User: Which surface does this antibody Fv cover on its target, a lysozyme inhibitor LprI family protein from Pseudomonadota?

The target, possibly a single domain: RATQPVDRAICTTPDLRRLDQSIATAYRRLLADLDRNGAAALRDDQRVFINARNRTAADRTGAELITELRGWLQQRAKT

The starting Fv: VH: EVKLQESGPSLVKPSQTLSLTCSVTGDSVARNAWSWIRQFPGNRLEYMGFVDSSGNTYYNPSLKSRISITRDTSKNQYYLDLNSVTTEDTAVYYCANGKLRYWGQGTTVTVSS VL: DIELTQSPATLSVTPGNSVSISCRASQSVSMVLGMTKLFWYQQKSHESPRLLIKYASFLVSGIPSRFSGSGSGTDFTLSINSVETEDLAVYFCQQSGDRPITFGGGTKLEIK

Expert: It covers a mostly helical, nonpolar patch formed by target Ala26, Tyr27, Leu30, Leu34, Gly38, Ala41 and Leu42, bordered by Asp33 and Arg76. Light-chain CDR-L1 and CDR-L2 lie over the patch, while heavy-chain Lys99 and light-chain Lys54 form salt bridges with target Asp33. Numbering is sequential along each chain, not by an antibody scheme. All structures and binding effects here come from computed models of the complex rather than from measurements.

User: What does heavy-chain Asn56 to Asp do?

Expert: Computed binding stays about the same. Neither side chain at this CDR-H2 position keeps a contact with the target, so the added charge has no evident partner. The starting design stays.

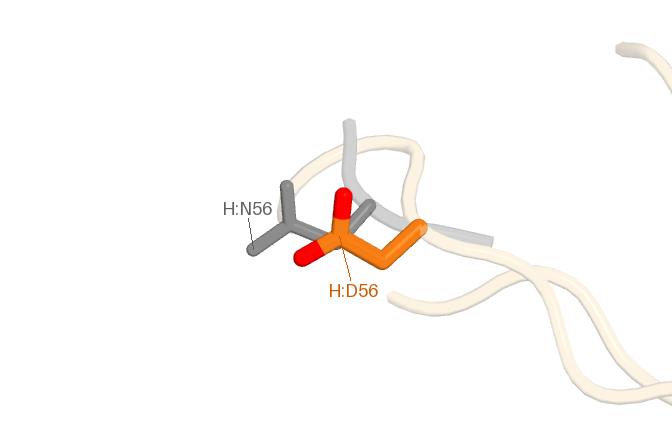
Heavy-chain Asn56 to Asp, with the old side chain gray and the new one orange; target residues, blue in these close-ups, are too distant to appear here. The close-ups each come from a single predicted structure, whose polar contacts are dashed; only those that persist from model to model count as bonds in the text.

User: And heavy-chain Lys99 to Thr?

Expert: Computed binding goes down, so the mutation is dropped. In CDR-H3, the lysine lies against target Asp33 and pairs with its charge. Threonine is short and neutral, which probably costs that interaction, though this design yields no reliable pose to inspect.

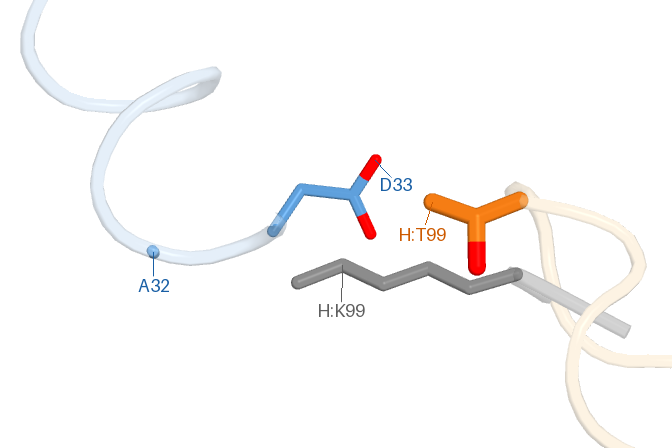
Heavy-chain Lys99 to Thr, beside target Ala32 and Asp33.

User: What about light-chain Met35 to Phe?

Expert: Computed binding goes up sharply, making this the best design so far. The CDR-L1 methionine touches target Leu30 and Leu42; phenylalanine keeps both and adds Leu34 and Ala41. A broad, rigid ring seems to fill this nonpolar surface better than a thin, flexible chain. Light-chain Lys54 also gains a salt bridge with target Asp35. Phe35 is carried forward.

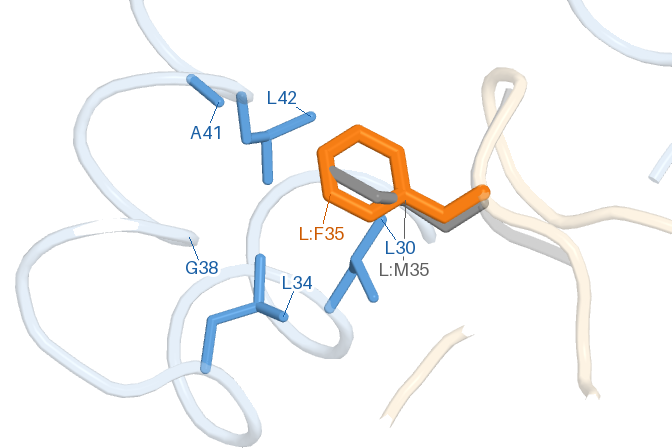
Light-chain Met35 to Phe, among target Leu30, Leu34, Gly38, Ala41 and Leu42.

User: How does light-chain Phe58 to Tyr fare?

Expert: There is no real change in computed binding, and Phe58 stays. Either ring at this CDR-L2 position rests on target Gly38 and Ala41, small residues that let an aromatic group approach the helix closely. The added hydroxyl finds no partner.

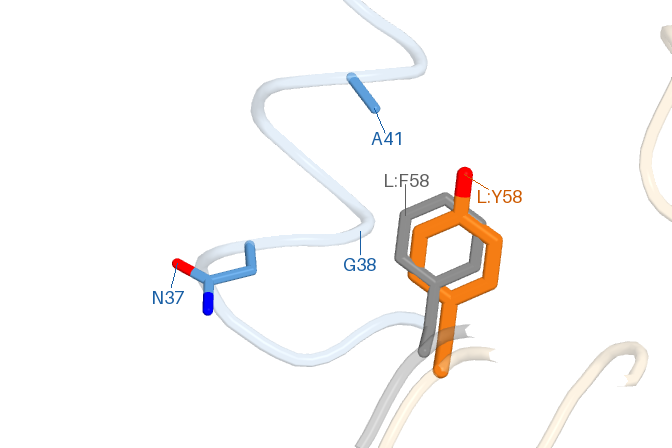
Light-chain Phe58 to Tyr, near target Asn37, Gly38 and Ala41.

User: Next, light-chain Leu33 to Trp with Leu59 to Thr?

Expert: The pair sends computed binding down and is not kept. In CDR-L1, Leu33 nestles among target Ala26, Tyr27, Leu30, Leu42 and Arg76. Tryptophan loses Leu30 but reaches Ile23 and Thr79 and hydrogen-bonds to the Arg76 backbone. Position 59, in CDR-L2, only grazes target Asp35 either way. A wider reach evidently need not mean a better fit, but neither mutation can be blamed alone.

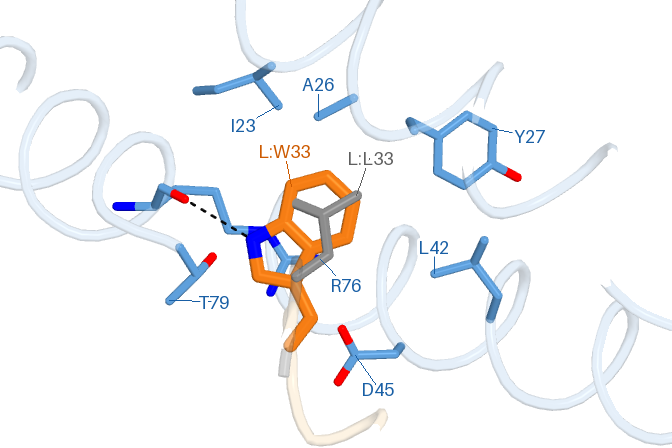
Light-chain Leu33 to Trp, with target Ile23, Ala26, Tyr27, Leu42, Arg76 and Thr79.

User: What happens with light-chain Phe35 to Leu?

Expert: Computed binding goes down steeply, so Phe35 remains. Its ring spans target Leu30, Leu34, Ala41 and Leu42, whereas the leucine design has no dependable placement. Leucine is also hydrophobic, so the likely problem is shape: a shorter, branched side chain may not cover the same surface.

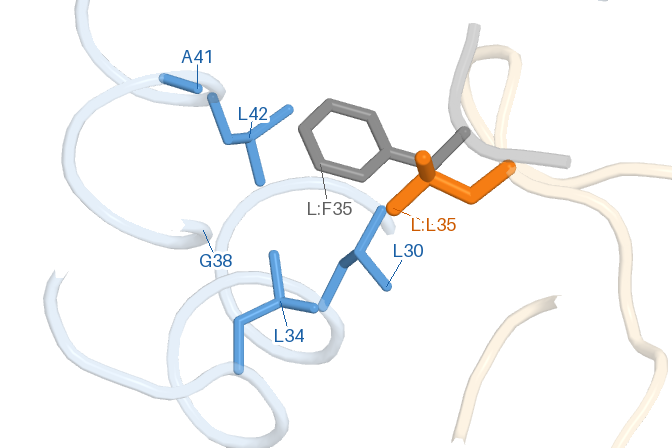
Light-chain Phe35 to Leu, facing target Leu30, Leu34, Ala41 and Leu42.

User: And light-chain Tyr55 to Phe with Ser61 to Gln?

Expert: A large drop in computed binding rules this design out. Both positions are in CDR-L2. Tyr55 lies against target Leu30, Asp33 and Leu34 and hydrogen-bonds to Asp33, while the Ser61 backbone hydrogen-bonds to target Asp35. Phenylalanine lacks the hydroxyl, and glutamine adds length beside Asp35. Either could matter, and there is no trustworthy pose to consult.

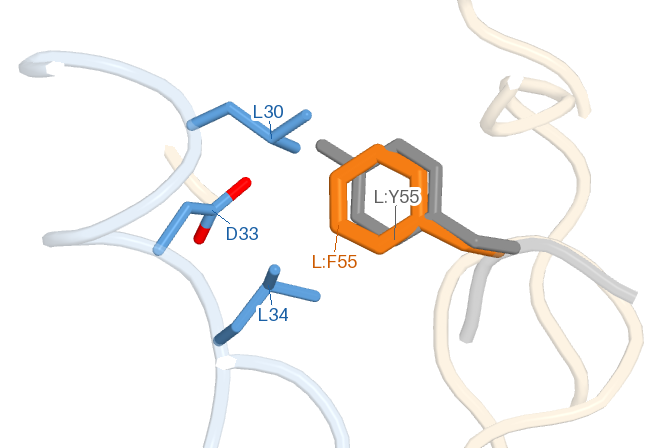
Light-chain Tyr55 to Phe, next to target Leu30, Asp33 and Leu34.

User: What does light-chain Phe58 to Arg do?

Expert: Computed binding goes down a long way, and the mutation is discarded. Arginine gives up the ring's contacts with target Gly38 and Ala41 for a salt bridge with Asp35. Meanwhile, light-chain Lys54 and Ser61 lose their bonds to that aspartate. The new charge seems to displace existing partners while leaving the helix uncovered, and a new backbone hydrogen bond between light-chain Gly34 and target Thr79 does not make up for it.

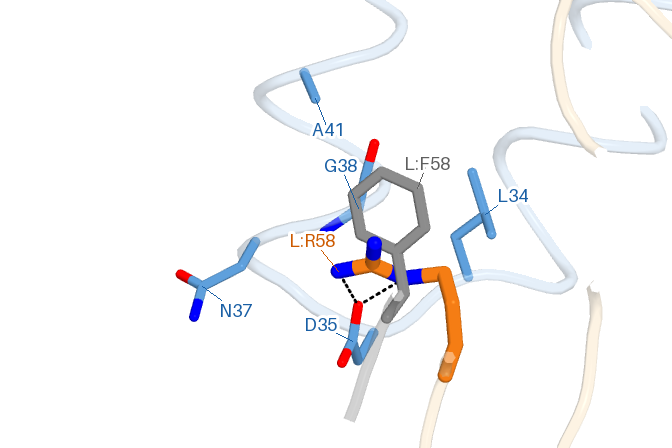
Light-chain Phe58 to Arg, with target Leu34, Asp35, Gly38 and Ala41.

User: How about light-chain Tyr55 to Ile with Leu59 to Val?

Expert: Together they take computed binding far down, and neither is kept. Isoleucine has neither the ring that meets target Leu30 and Leu34 nor the hydroxyl for Asp33. Leu59 merely brushes target Asp35, so losing the tyrosine is the likelier cause. That is an inference, since the mutations come together and the pose is uncertain.

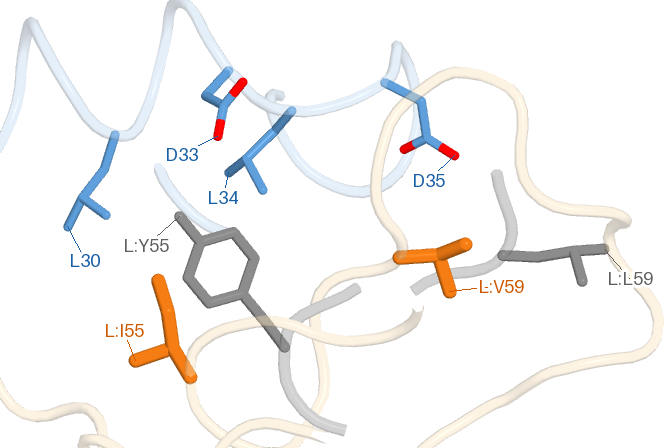
Light-chain Tyr55 to Ile and Leu59 to Val, near target Leu30, Asp33, Leu34 and Asp35.

User: And light-chain Met31 to Lys with Leu59 to Pro?

Expert: Computed binding goes down, leaving the best design so far unchanged. Before and after, position 31 in CDR-L1 just skims target Thr79, and position 59 does the same at Asp35. The contacts don't explain the loss, although proline could restrict the loop's backbone.

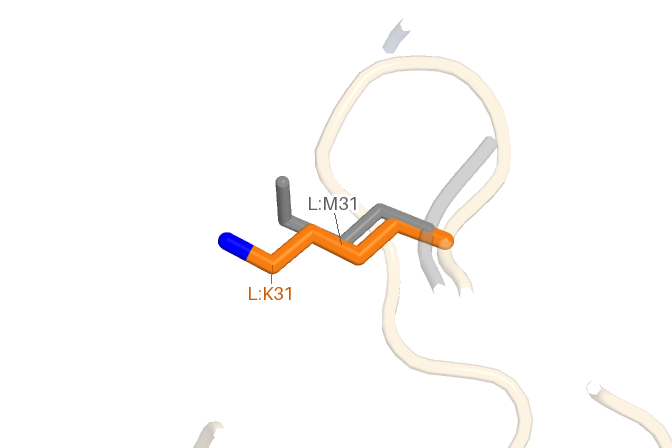
Light-chain Met31 to Lys, with no target residue near enough to draw.

User: What comes of light-chain Val32 to Met?

Expert: Down goes computed binding, so Val32 stays. The CDR-L1 valine touches target Leu30. Methionine keeps that contact and adds Ala26, but neighboring light-chain Leu33 loses its own contact with Leu30. The longer side chain may disturb how the loop settles against the helix.

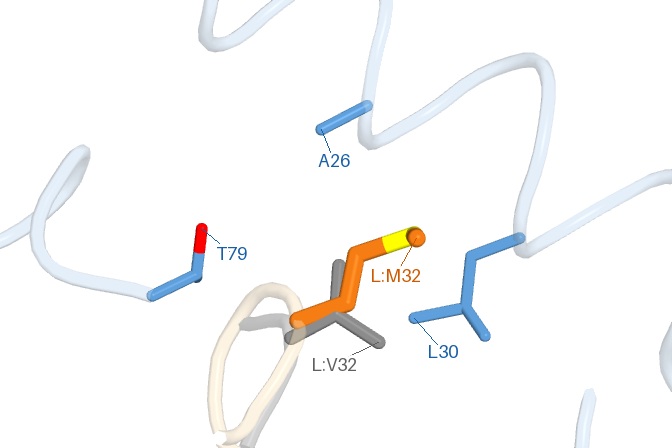
Light-chain Val32 to Met, beside target Ala26, Leu30 and Thr79.

User: What about light-chain Leu33 to Gly with Phe35 to Ile?

Expert: Computed binding goes down heavily, and the design is set aside. The two original side chains cover much of the nonpolar patch, both touching target Leu30 and Leu42. Glycine removes one and isoleucine shrinks the other, plausibly leaving too little to seat CDR-L1. No convincing pose emerges, and each mutation's share is unknown.

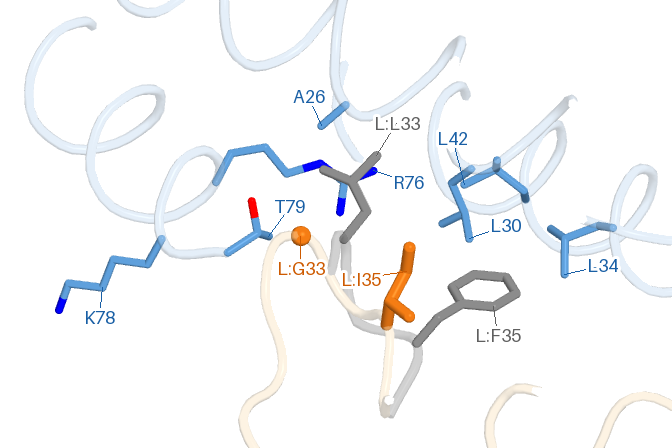
Light-chain Leu33 to Gly and Phe35 to Ile, laid onto the earlier design's pose near target Ala26, Leu30, Leu34, Leu42 and Arg76.

User: And light-chain Met31 to Thr with Ser61 to Thr?

Expert: Computed binding goes up, and both mutations enter the best design so far. Thr61 keeps the backbone hydrogen bond to target Asp35 and adds another through its side chain, perhaps because the branched threonine holds its hydroxyl in place. Thr31, like methionine, hardly reaches target Thr79. The extra bond is a plausible explanation, but the gain belongs to the pair.

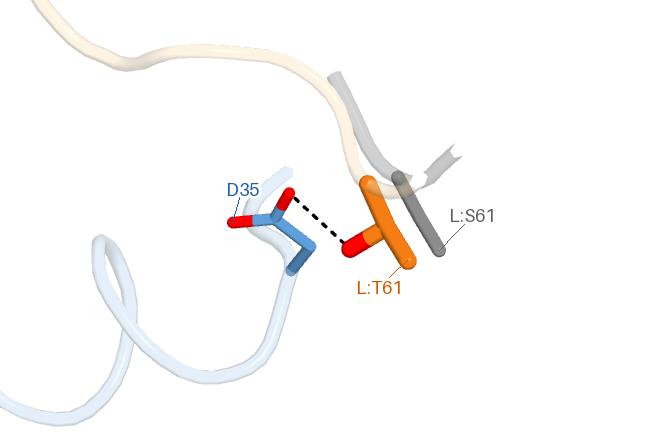
Light-chain Ser61 to Thr, beside target Asp35.

User: How does heavy-chain Lys99 to Arg with light-chain Phe35 to Trp fare?

Expert: Computed binding goes down markedly, so both are dropped. Arginine forms a salt bridge with target Asp33, which the lysine only touches in the model of the best design so far. Tryptophan keeps the ring's contacts there with target Leu30, Leu34 and Leu42, adding Gly38 and Ala41. These contacts don't account for the loss. The larger ring may crowd the site, but arginine could also be responsible.

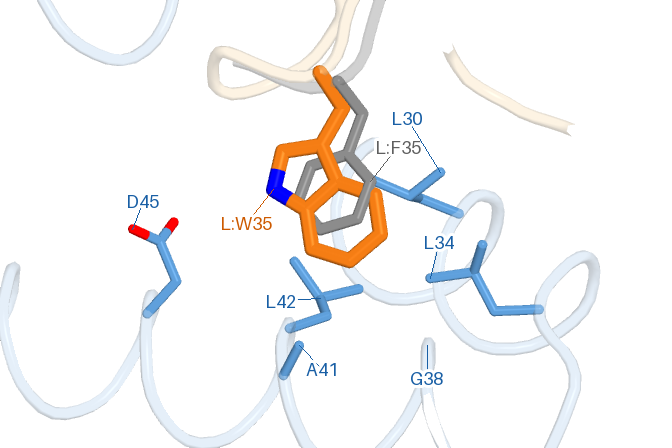
Light-chain Phe35 to Trp, among target Leu30, Leu34, Gly38, Ala41 and Leu42.

User: What does light-chain Phe58 to Tyr do with the two threonines in place?

Expert: Computed binding again holds level, and Phe58 is retained. Both rings cover target Gly38 and Ala41. Light-chain Leu33 regains a contact with target Leu42, without a clear benefit.

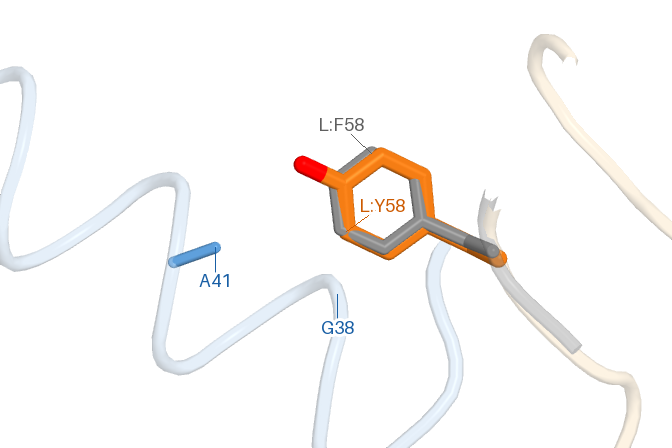
Light-chain Phe58 to Tyr, against target Gly38 and Ala41.

User: And light-chain Gly34 to Asn?

Expert: Computed binding goes up, giving a new best design so far. The CDR-L1 glycine has no lasting target contact, while asparagine rests against target Thr79 and forms a backbone-to-backbone hydrogen bond with it. Light-chain Leu33 also regains target Leu42. Replacing a flexible glycine may steady the loop as well as add contact.

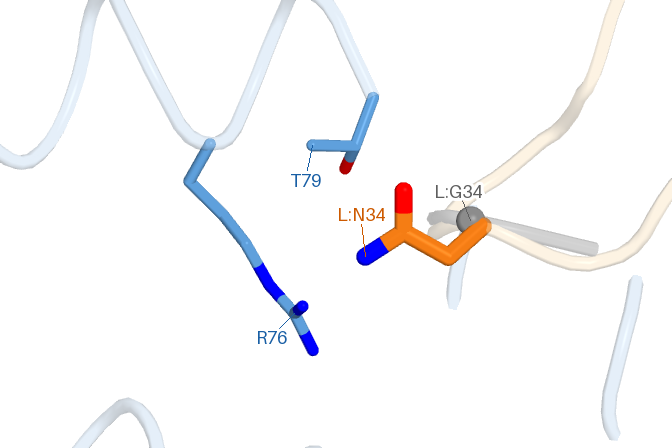
Light-chain Gly34 to Asn, near target Arg76 and Thr79.

User: Which design is best overall?

Expert: The one carrying light-chain Met31 to Thr, Gly34 to Asn, Met35 to Phe and Ser61 to Thr, with the heavy chain unchanged. Its computed binding is far above the starting design's, and its interface is confidently modelled.

Its sequences: VH: EVKLQESGPSLVKPSQTLSLTCSVTGDSVARNAWSWIRQFPGNRLEYMGFVDSSGNTYYNPSLKSRISITRDTSKNQYYLDLNSVTTEDTAVYYCANGKLRYWGQGTTVTVSS VL: DIELTQSPATLSVTPGNSVSISCRASQSVSTVLNFTKLFWYQQKSHESPRLLIKYASFLVTGIPSRFSGSGSGTDFTLSINSVETEDLAVYFCQQSGDRPITFGGGTKLEIK

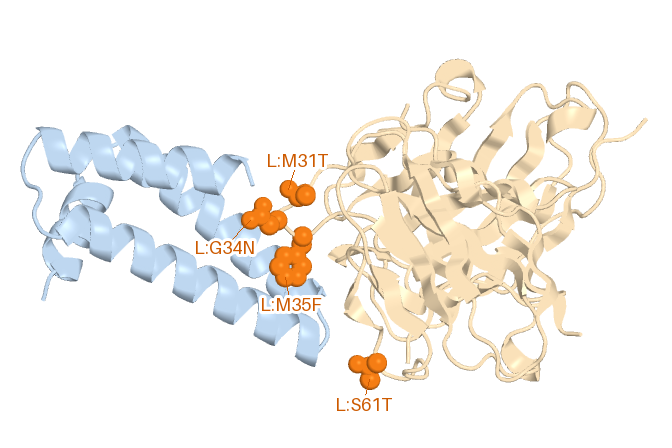
The whole final complex, with the target pale blue, the binder pale orange and the side chains that differ from the start as orange spheres.

User: So what does this target want from a binder?

Expert: The predictions favor well-fitted nonpolar side chains over the patch around target Leu30 and Leu42: light-chain Phe35, with Leu33 and a compact Val32 alongside. Light-chain position 58 suits an aromatic ring, Phe or Tyr, over target Gly38 and Ala41.

At the acidic edge, they favor positive charges and hydroxyls. Heavy-chain Lys99 and light-chain Tyr55 engage target Asp33, light-chain Thr61 bonds to Asp35, and the light-chain framework residue Lys54 pairs with both. Near target Thr79, they favor small polar residues: in the final model, light-chain Thr31 and the backbones of Leu33 and Asn34 hydrogen-bond to its backbone.

They argue against leucine at light-chain position 35, methionine at 32, arginine at 58 and threonine at heavy-chain 99. Replacing light-chain Tyr55 or Leu33, or putting tryptophan at 35, also looks unfavorable, though those mutations appear only in pairs. On this surface, computed binding seems to reward a close fit more than extra bulk.